Biochemist: The target is a STAS domain-containing protein from Streptomyces: MTTSTSPGQQLPLAISADDERVIVTFHGVLYSSMALALEEQLQDPRLSGSREWLFDMGAVERIDLVCAYALLRVAGAAAAPSVRVTHANRRVERTLHHAGLHAVATFDA

The starting minibinder is: MKVRVKIIDENGKEYEAEFEEKHFDVDAKTLMKQPADKKAIIIYGLTSKALANLEIAGKLPKYAKILSGSAKVDKDGNLDITAKIKILN

The predicted pose of the binder on its target:
């Protein structure tokens, strides 16, 4: 079995931080195969140093359930601050709710 | 389908979580016929859900890294996962 992975693969997200919060802007489609890399990228020290995380889903067409579970893990961790999800379309919101993210995050109306 | 996850940390301590999974509109046998790489992703995802449930319930002290996992289908068509974790400080 080949163990090589392309280290240059970029996830469809961007992290932006200020003194008060971190904005994680996602875009496109979050495929199941991205879930491990997504969890790892969200270990970024900018997140752990912030009192609020904002997951901006406005440019996301679809998220696979396994990625939604990865977000649940990260947002449900004991060190996680206040987590908000904004601009999720109906399909994305339904999947995130199915995964249980509403138990640890606030969804903006 | 019912998913049962037994999780074993690096000290041999065991944790259990159980939940209904309805998003996969197929039975566990069909799900486990997927190619090996897709099966590994599914096992990772279901293990991740189990860990999140345990963390939210206060049953894990800290965030845990999934080291490995395997799955079997039981005689009732439910999914039994065994996973090893490392608890991070």
């Amino acid at each position: 079995m080949t163990t090589s992975t392309s280290p240059g693969q970029q996830l469809p997200l961007a992290i932006s931080a200020d003194d008060e919060r971190v904005i994680v802007t996602f875009h496109g489609v979050l495929y199941s195969s991205m879930a491990l890399a997504l969890e790892e990228q969200l270990q970024d020290p900018r997140l752990s140093g912030s009192r609020e995380w904002l997951f901006d889903m406005g440019a996301v067409e679809r998220i696979d359930l396994v990625c939604a579970y990865a977000l649940l893990r990260v947002a449900g961790a004991a060190a996680a601050p206040s987590v908000r999800v904004t601009h999720a379309n109906r399909r994305v919101e339904r999947t995130l709710h199915h995964a249980g993210l509403h138990a640890v995050a606030t969804f903006d109306a | 389908m019912k998913v049962r996850v037994k999780i074993i940390d690096e000290n041999g301590k065991e944790y259990e979580a159980e939940f209904e999974e309805k998003h996969f509109d197929v039975d566990a046998k069909t799900l486990m016929k997927q190619p090996a790489d897709k099966k590994a992703i599914i096992i990772y995802g279901l293990t991740s859900k189990a860990l999140a449930n345990l963390e939210i319930a206060g049953k894990l002290p800290k965030y845990a890294k999934i080291l490995s996992g395997s799955a079997k289908v039981d005689k009732d068509g439910n999914l039994d996962i065994t996973a090893k974790i490392k608890i991070l400080n």

Structural biologist: The structures and binding effects are all computed, not measured, and may be mistaken.

Biochemist: What does Ser48→Arg do to the binder?

Structural biologist: Ser48, in helix 2, rests against target Arg73. Predicted affinity decreases sharply from the starting design, our reference until a candidate beats it. No reliable pose emerges, but a long, positive side chain may crowd and repel Arg73.

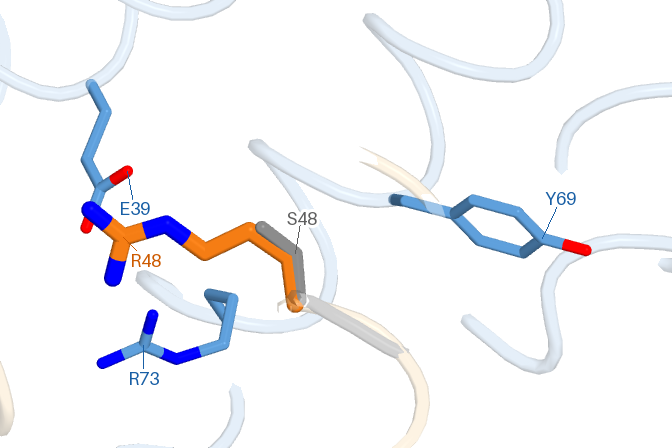
Ser48→Arg overlaid on the reference pose, with the old side chain gray, the new one orange, and target Glu39, Tyr69 and Arg73 blue. Here and below, any dashes link polar atoms that lie close in one sampled model; the description keeps to bonds found in a majority of the models.

Biochemist: What about His23→Ile?

Structural biologist: This loop histidine touches target Leu65. The candidate comes out behind in the prediction. Isoleucine keeps Leu65 and adds target His98, while binder Ser48 loses target Arg73, a loss that may outweigh the gain.

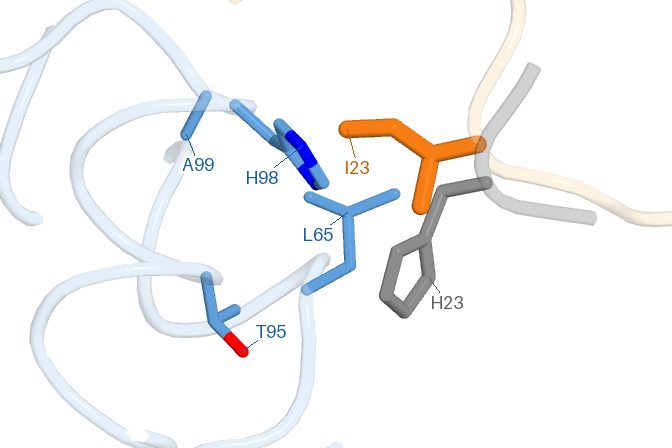
His23→Ile beside target Leu65 and His98.

Biochemist: And Ser48→Tyr?

Structural biologist: Again this replaces the serine against target Arg73, and it is expected to hurt badly. The binder's placement becomes uncertain. Since both arginine and uncharged tyrosine fare poorly, limited room is a plausible shared cause.

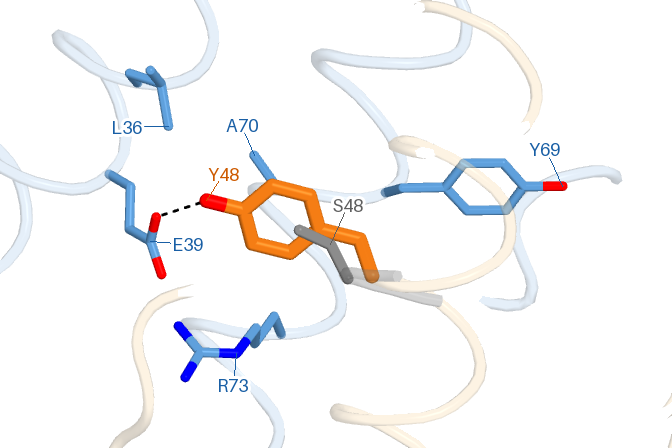
Ser48→Tyr among target Glu39, Tyr69 and Arg73.

Biochemist: How does Tyr63→Phe fare?

Structural biologist: Tyr63, in a binder loop, hydrogen-bonds to target Glu39 and lies against Glu39, Arg73 and Ala77. Predicted affinity decreases greatly, with no dependable pose. Phenylalanine lacks only the hydroxyl, which suggests that the bond to the Glu39 carboxylate matters.

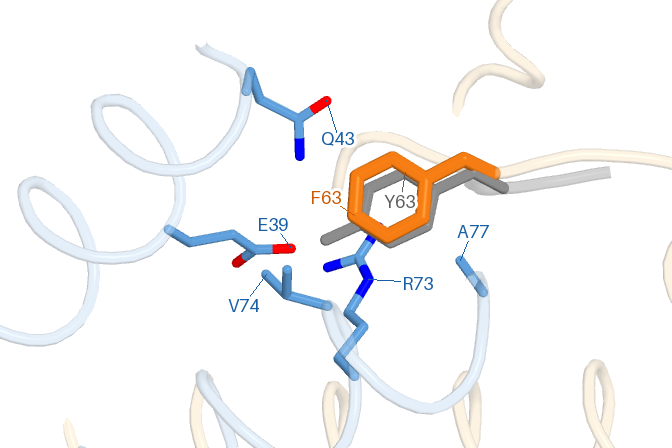
Tyr63→Phe near target Glu39, Arg73 and Ala77.

Biochemist: What happens with Leu51→Trp?

Structural biologist: Leu51 leans on target Arg73 from helix 2. This candidate falls far behind in the prediction. Its contacts cannot be trusted, though the indole may simply be too large to fit beside the arginine.

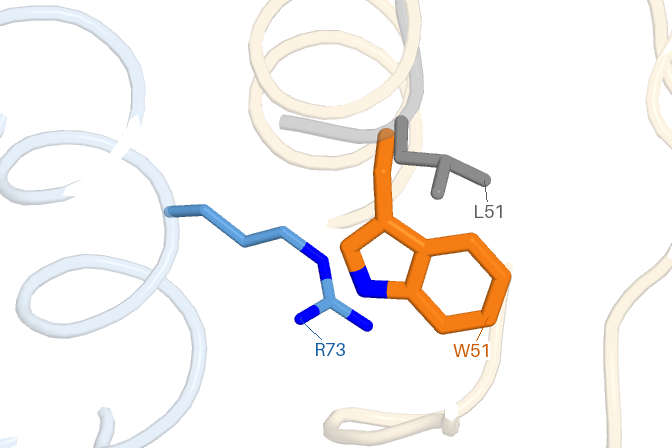
Leu51→Trp next to target Arg73.

Biochemist: Suppose Tyr44→Asn, Ala52→Gln, Glu55→Thr and Tyr63→Trp come together?

Structural biologist: In helix 2, Tyr44 touches target Ala35 and Leu36 and hydrogen-bonds to Glu39, Ala52 meets target Leu72 and Arg73, and Glu55 forms a salt bridge with that arginine. Tyr63 also bonds to Glu39. The combination is expected to hurt severely, and no clear binding mode remains. Losing both tyrosine hydroxyls could leave Glu39 unsatisfied, but no single mutation can be blamed.

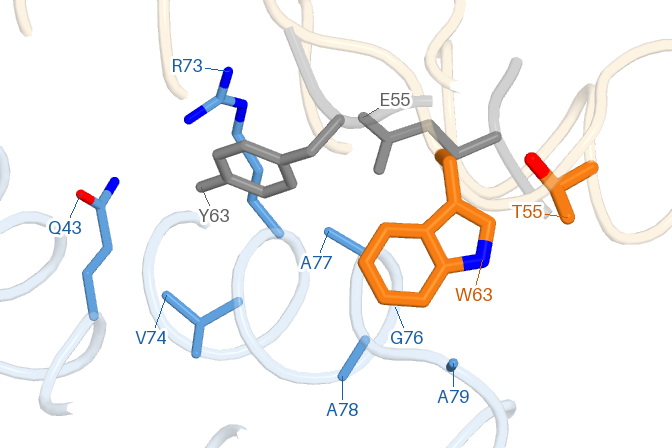
Tyr63→Trp and Glu55→Thr with target Gln43, Arg73 and Ala77.

Biochemist: What of Ile41→Asp, Gly45→Leu, Thr47→Val and Lys49→Ser?

Structural biologist: All lie in helix 2. Ile41 covers target Ser32, Ser33 and Val66, Gly45 grazes target Val66 and Tyr69, and Thr47 has no lasting contact. Lys49 lies along target Tyr69 and hydrogen-bonds to the target backbone at Ala99. Predicted affinity decreases, and the pose is unresolved. A buried charge, added bulk or the lost lysine bond could each contribute.

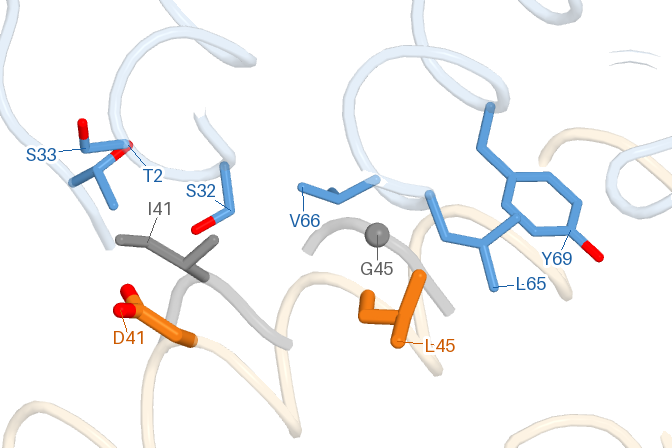
Gly45→Leu and Ile41→Asp facing target Ser32, Ser33, Val66 and Tyr69.

Biochemist: And Ile41→Leu, Gly45→Ala, Leu46→Phe and Leu51→Arg?

Structural biologist: Along the same helix, Ile41 and Gly45 face target Val66, Leu46 skims target Tyr69, and Leu51 meets target Arg73. The prediction puts this candidate far behind, without a credible placement. Arg51 might repel the target's arginine, or the larger residues might crowd the helix, but these effects cannot be separated.

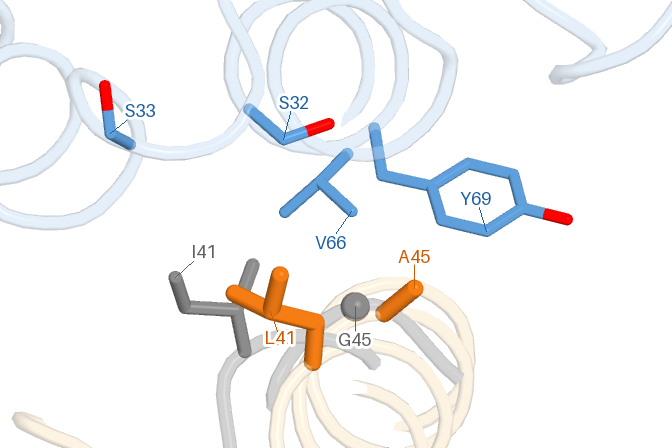
Ile41→Leu and Gly45→Ala near target Ser32, Ser33, Val66 and Tyr69.

Biochemist: What does Val26→Ile do?

Structural biologist: Val26 sits in a loop with no persistent target contact. Predicted affinity increases, making this the new reference. Ile26 also stays off the target, but binder Phe24 gains target Val66 and Tyr69, while His23 leaves target Leu65. The extra carbon may act indirectly by resettling the loop.

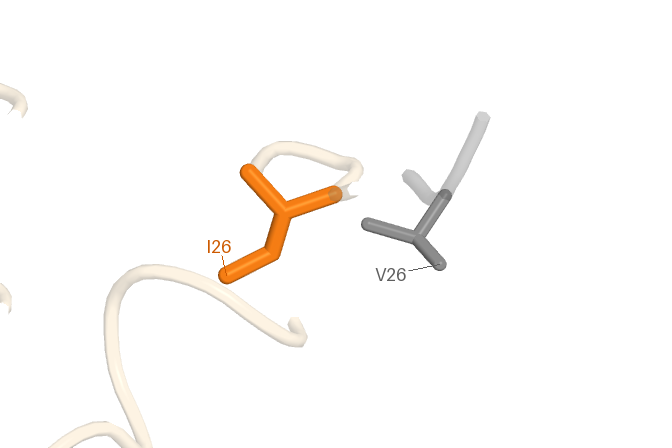
Val26→Ile with the earlier binder overlaid on the new pose and no target residue near enough to show.

Biochemist: How about Tyr63→Lys?

Structural biologist: The tyrosine bonds to target Glu39 and contacts Arg73 and Ala77 there too. The mutation is expected to hurt. Lysine only brushes Ala77, although binder Ser48 picks up a hydrogen bond to Glu39. A flexible positive chain apparently cannot substitute for the ring and its hydroxyl.

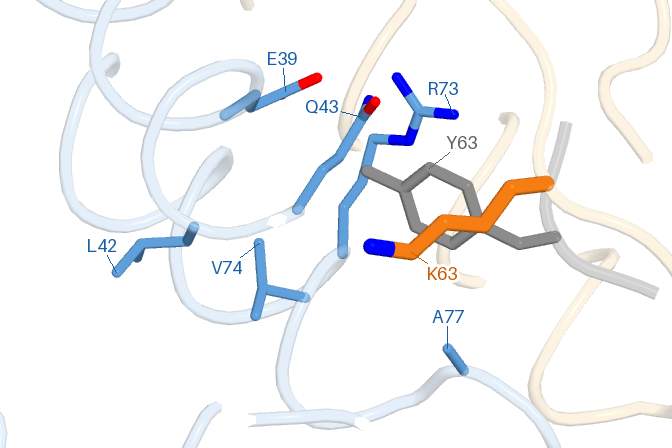
Tyr63→Lys with target Glu39, Arg73 and Ala77.

Biochemist: And Phe24→Leu?

Structural biologist: In the reference, this loop phenylalanine touches target Leu65, Val66 and Tyr69. The candidate comes out ahead in the prediction, so Leu24 joins Ile26 in the reference. Leucine retains only Leu65, and binder Ile41 loses target Val66. These reduced contacts do not explain the gain.

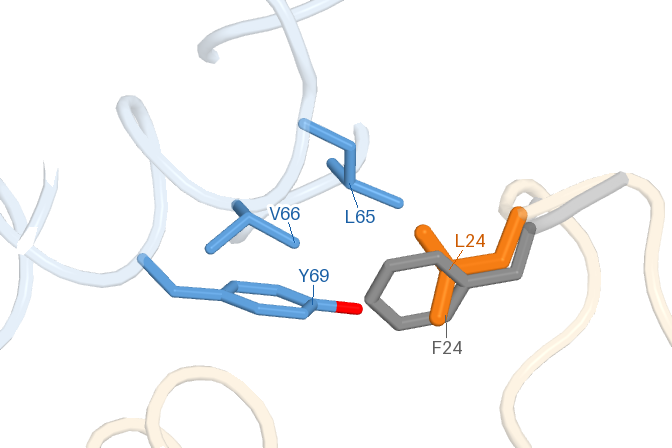
Phe24→Leu beside target Leu65, Val66 and Tyr69.

Biochemist: What follows from Phe19→Asn?

Structural biologist: Phe19, in strand 2, has no regular contact with the target. Predicted affinity decreases. Asn19 has none either, yet binder Lys49 loses its bond to target Ala99, and binder Glu55 loses a contact with target Ala77. Perhaps the phenylalanine supports the fold that positions helix 2.

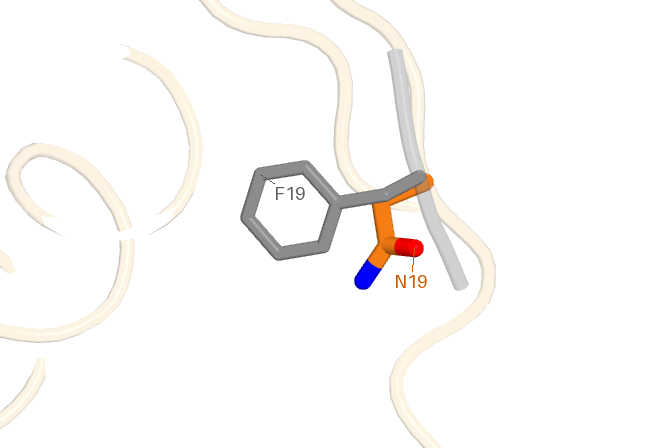
Phe19→Asn, with no target residue close enough to draw.

Biochemist: What about Gln34→Leu?

Structural biologist: This loop glutamine does not consistently reach the target. Predicted affinity is essentially unchanged, and the reference keeps Gln34. Leucine forms no stable contact either, consistent with a position outside the interface.

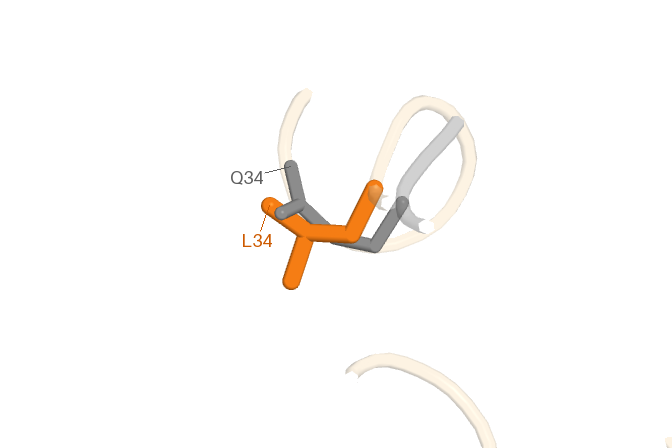
Gln34→Leu, with no target residue in drawing range.

Biochemist: How does Leu51→Ile compare?

Structural biologist: Leu51 is the helix 2 leucine against target Arg73. The candidate lands behind in the prediction. Isoleucine still touches Arg73, and binder Tyr44 adds packing against target Glu39, so the contacts offer no clear cause. Branching near the backbone may suit the helix less well.

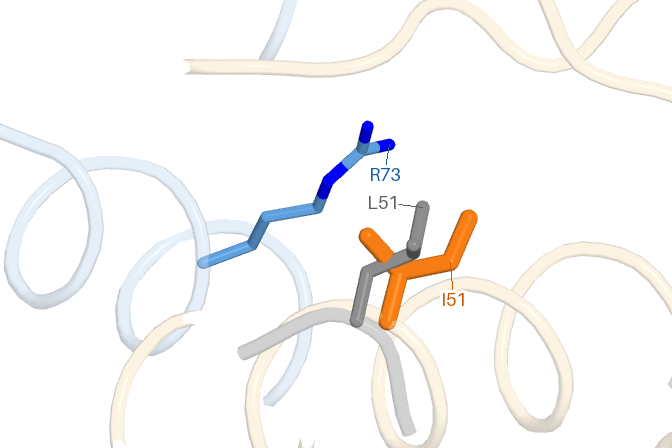
Leu51→Ile alongside target Arg73.

Biochemist: Take His23→Thr, Ile41→His, Glu55→Phe and Tyr63→Val together. What happens?

Structural biologist: In the reference, His23 touches target His98, Ile41 meets target Ser32 and Ser33, and Glu55 rests on target Ala77. Tyr63 bonds to target Glu39 and contacts the target's Gln43, Arg73 and Ala77. Predicted affinity decreases steeply, leaving the pose in doubt. Losing Tyr63 is a plausible cause given its single mutations, though the others may contribute.

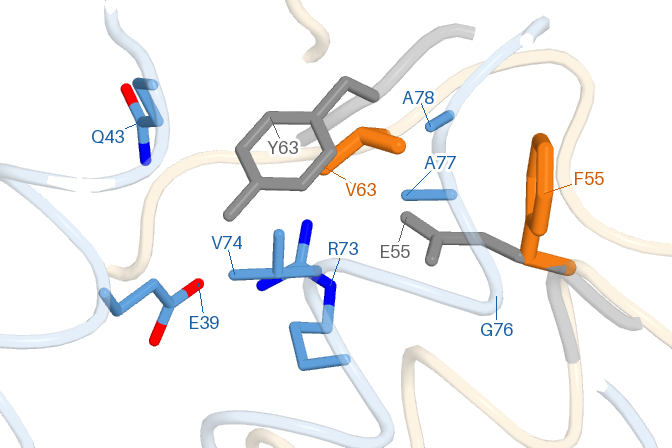
Tyr63→Val and Glu55→Phe overlaid on the reference pose near target Glu39, Arg73 and Ala77.

Biochemist: And Ile42→Leu, Leu51→Ile, Glu55→Gln and Thr82→Ile?

Structural biologist: In helix 2, Ile42 grazes target Val66, Leu51 meets target Arg73, and Glu55 touches target Ala77. Thr82, in strand 4, has no sustained target contact. Predicted affinity increases, and all four mutations enter the reference.

Gln55 hydrogen-bonds to the target backbone at Arg73 and Gly76 and lies against Gly76 and Ala77. The other mutated positions contact the target much as before. Binder Tyr44 and Ser48 gain hydrogen bonds to Arg73, and Ser48 also meets target Tyr69. Glutamine's amide can donate to backbone carbonyls as glutamate cannot, which may explain the gain, but no candidate isolates it. Ile51 alone is predicted to hurt, so it may be a passenger or depend on its companions.

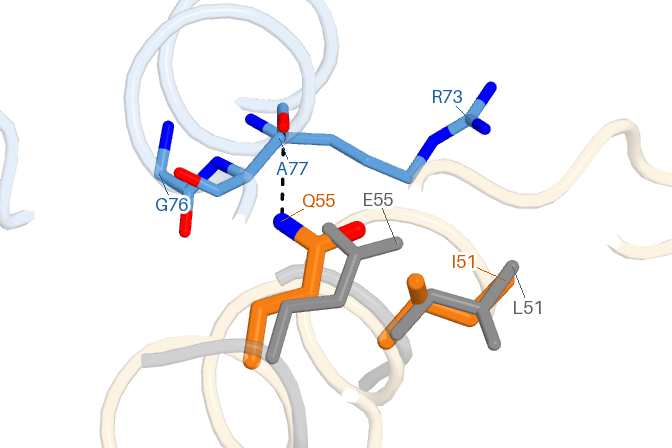
Glu55→Gln and Leu51→Ile with target Arg73, Gly76 and Ala77.

Biochemist: What do Glu21→Asn, Leu42→Pro, Lys49→Pro and Ile51→Leu do?

Structural biologist: Glu21, in strand 2, touches and hydrogen-bonds to target Tyr69. Leu42 skims target Val66, Lys49 engages Tyr69 and the target's Ala99 backbone, and Ile51 meets target Arg73. The set is expected to hurt greatly. Asn21 and Pro42 lack stable contacts, Pro49 keeps only Tyr69, and Leu51 keeps Arg73. Elsewhere in the binder, Tyr44 loses its Arg73 bond, Gln55 its packing against target Gly76, and Ile56 its contact with target Val104. The prolines probably distort helix 2, though the lost Tyr69 bond may also count.

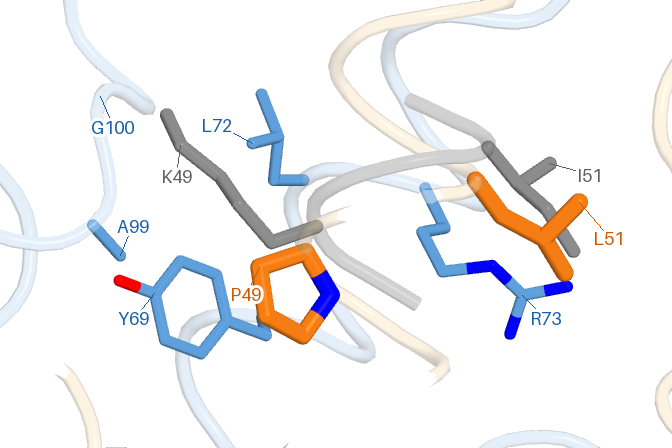
Lys49→Pro and Ile51→Leu near target Tyr69, Arg73 and Ala99.

Biochemist: How does Gln34→Leu fare on this reference?

Structural biologist: The loop glutamine still has no steady partner on the target. This time the candidate comes out behind in the prediction. Leucine gains no contact, and nothing at the interface accounts for the difference.

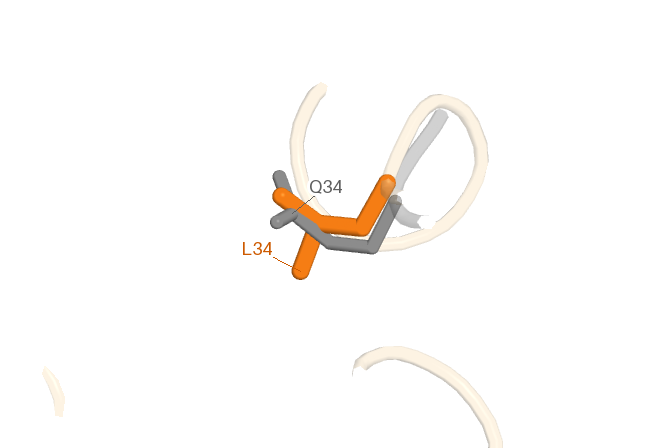
Gln34→Leu, without any target residue near enough to appear.

Biochemist: Which design is best overall?

Structural biologist: The one carrying Phe24→Leu, Val26→Ile, Ile42→Leu, Leu51→Ile, Glu55→Gln and Thr82→Ile. It comes out far ahead of the start in the prediction, with a confidently modelled interface. Its sequence is: MKVRVKIIDENGKEYEAEFEEKHLDIDAKTLMKQPADKKAILIYGLTSKAIANLQIAGKLPKYAKILSGSAKVDKDGNLDIIAKIKILN

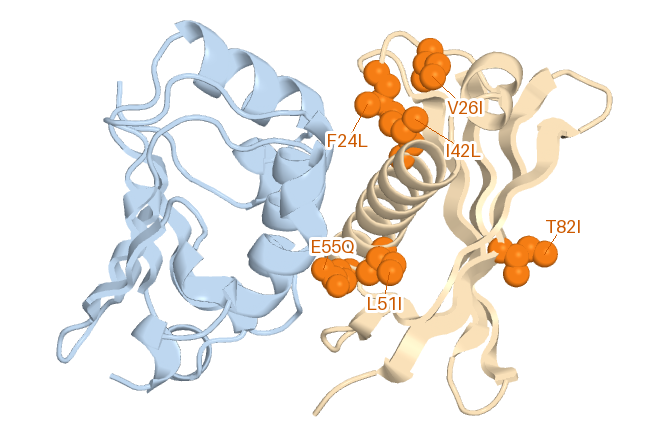
The whole final complex, with the target pale blue, the binder pale orange and side chains that differ from the start as orange spheres.

Biochemist: So what does this target want from a binder?

Structural biologist: The predictions favor an unbroken helix laid across the target's helices around Tyr69 and Arg73, with binder Tyr44 and Tyr63 offering hydroxyls to target Glu39. Tyr63 has the clearest support. Around Arg73, they favor small Ser48 and a medium aliphatic residue at binder position 51. The best design also has compact Ala52 and a Gln55 amide that reaches the target backbone, although neither is tested alone.

Binder Glu21 and Lys49 supply hydrogen bonds to target Tyr69 and Ala99, while hydrophobic Leu24, Ile41 and Ile56 cover target Leu65, Val66 and Val104. Away from the interface, the predictions favor Phe19 and Ile26 in the binder. They disfavor bulk at positions 48 and 51, replacing Tyr63 and, less directly, prolines in helix 2.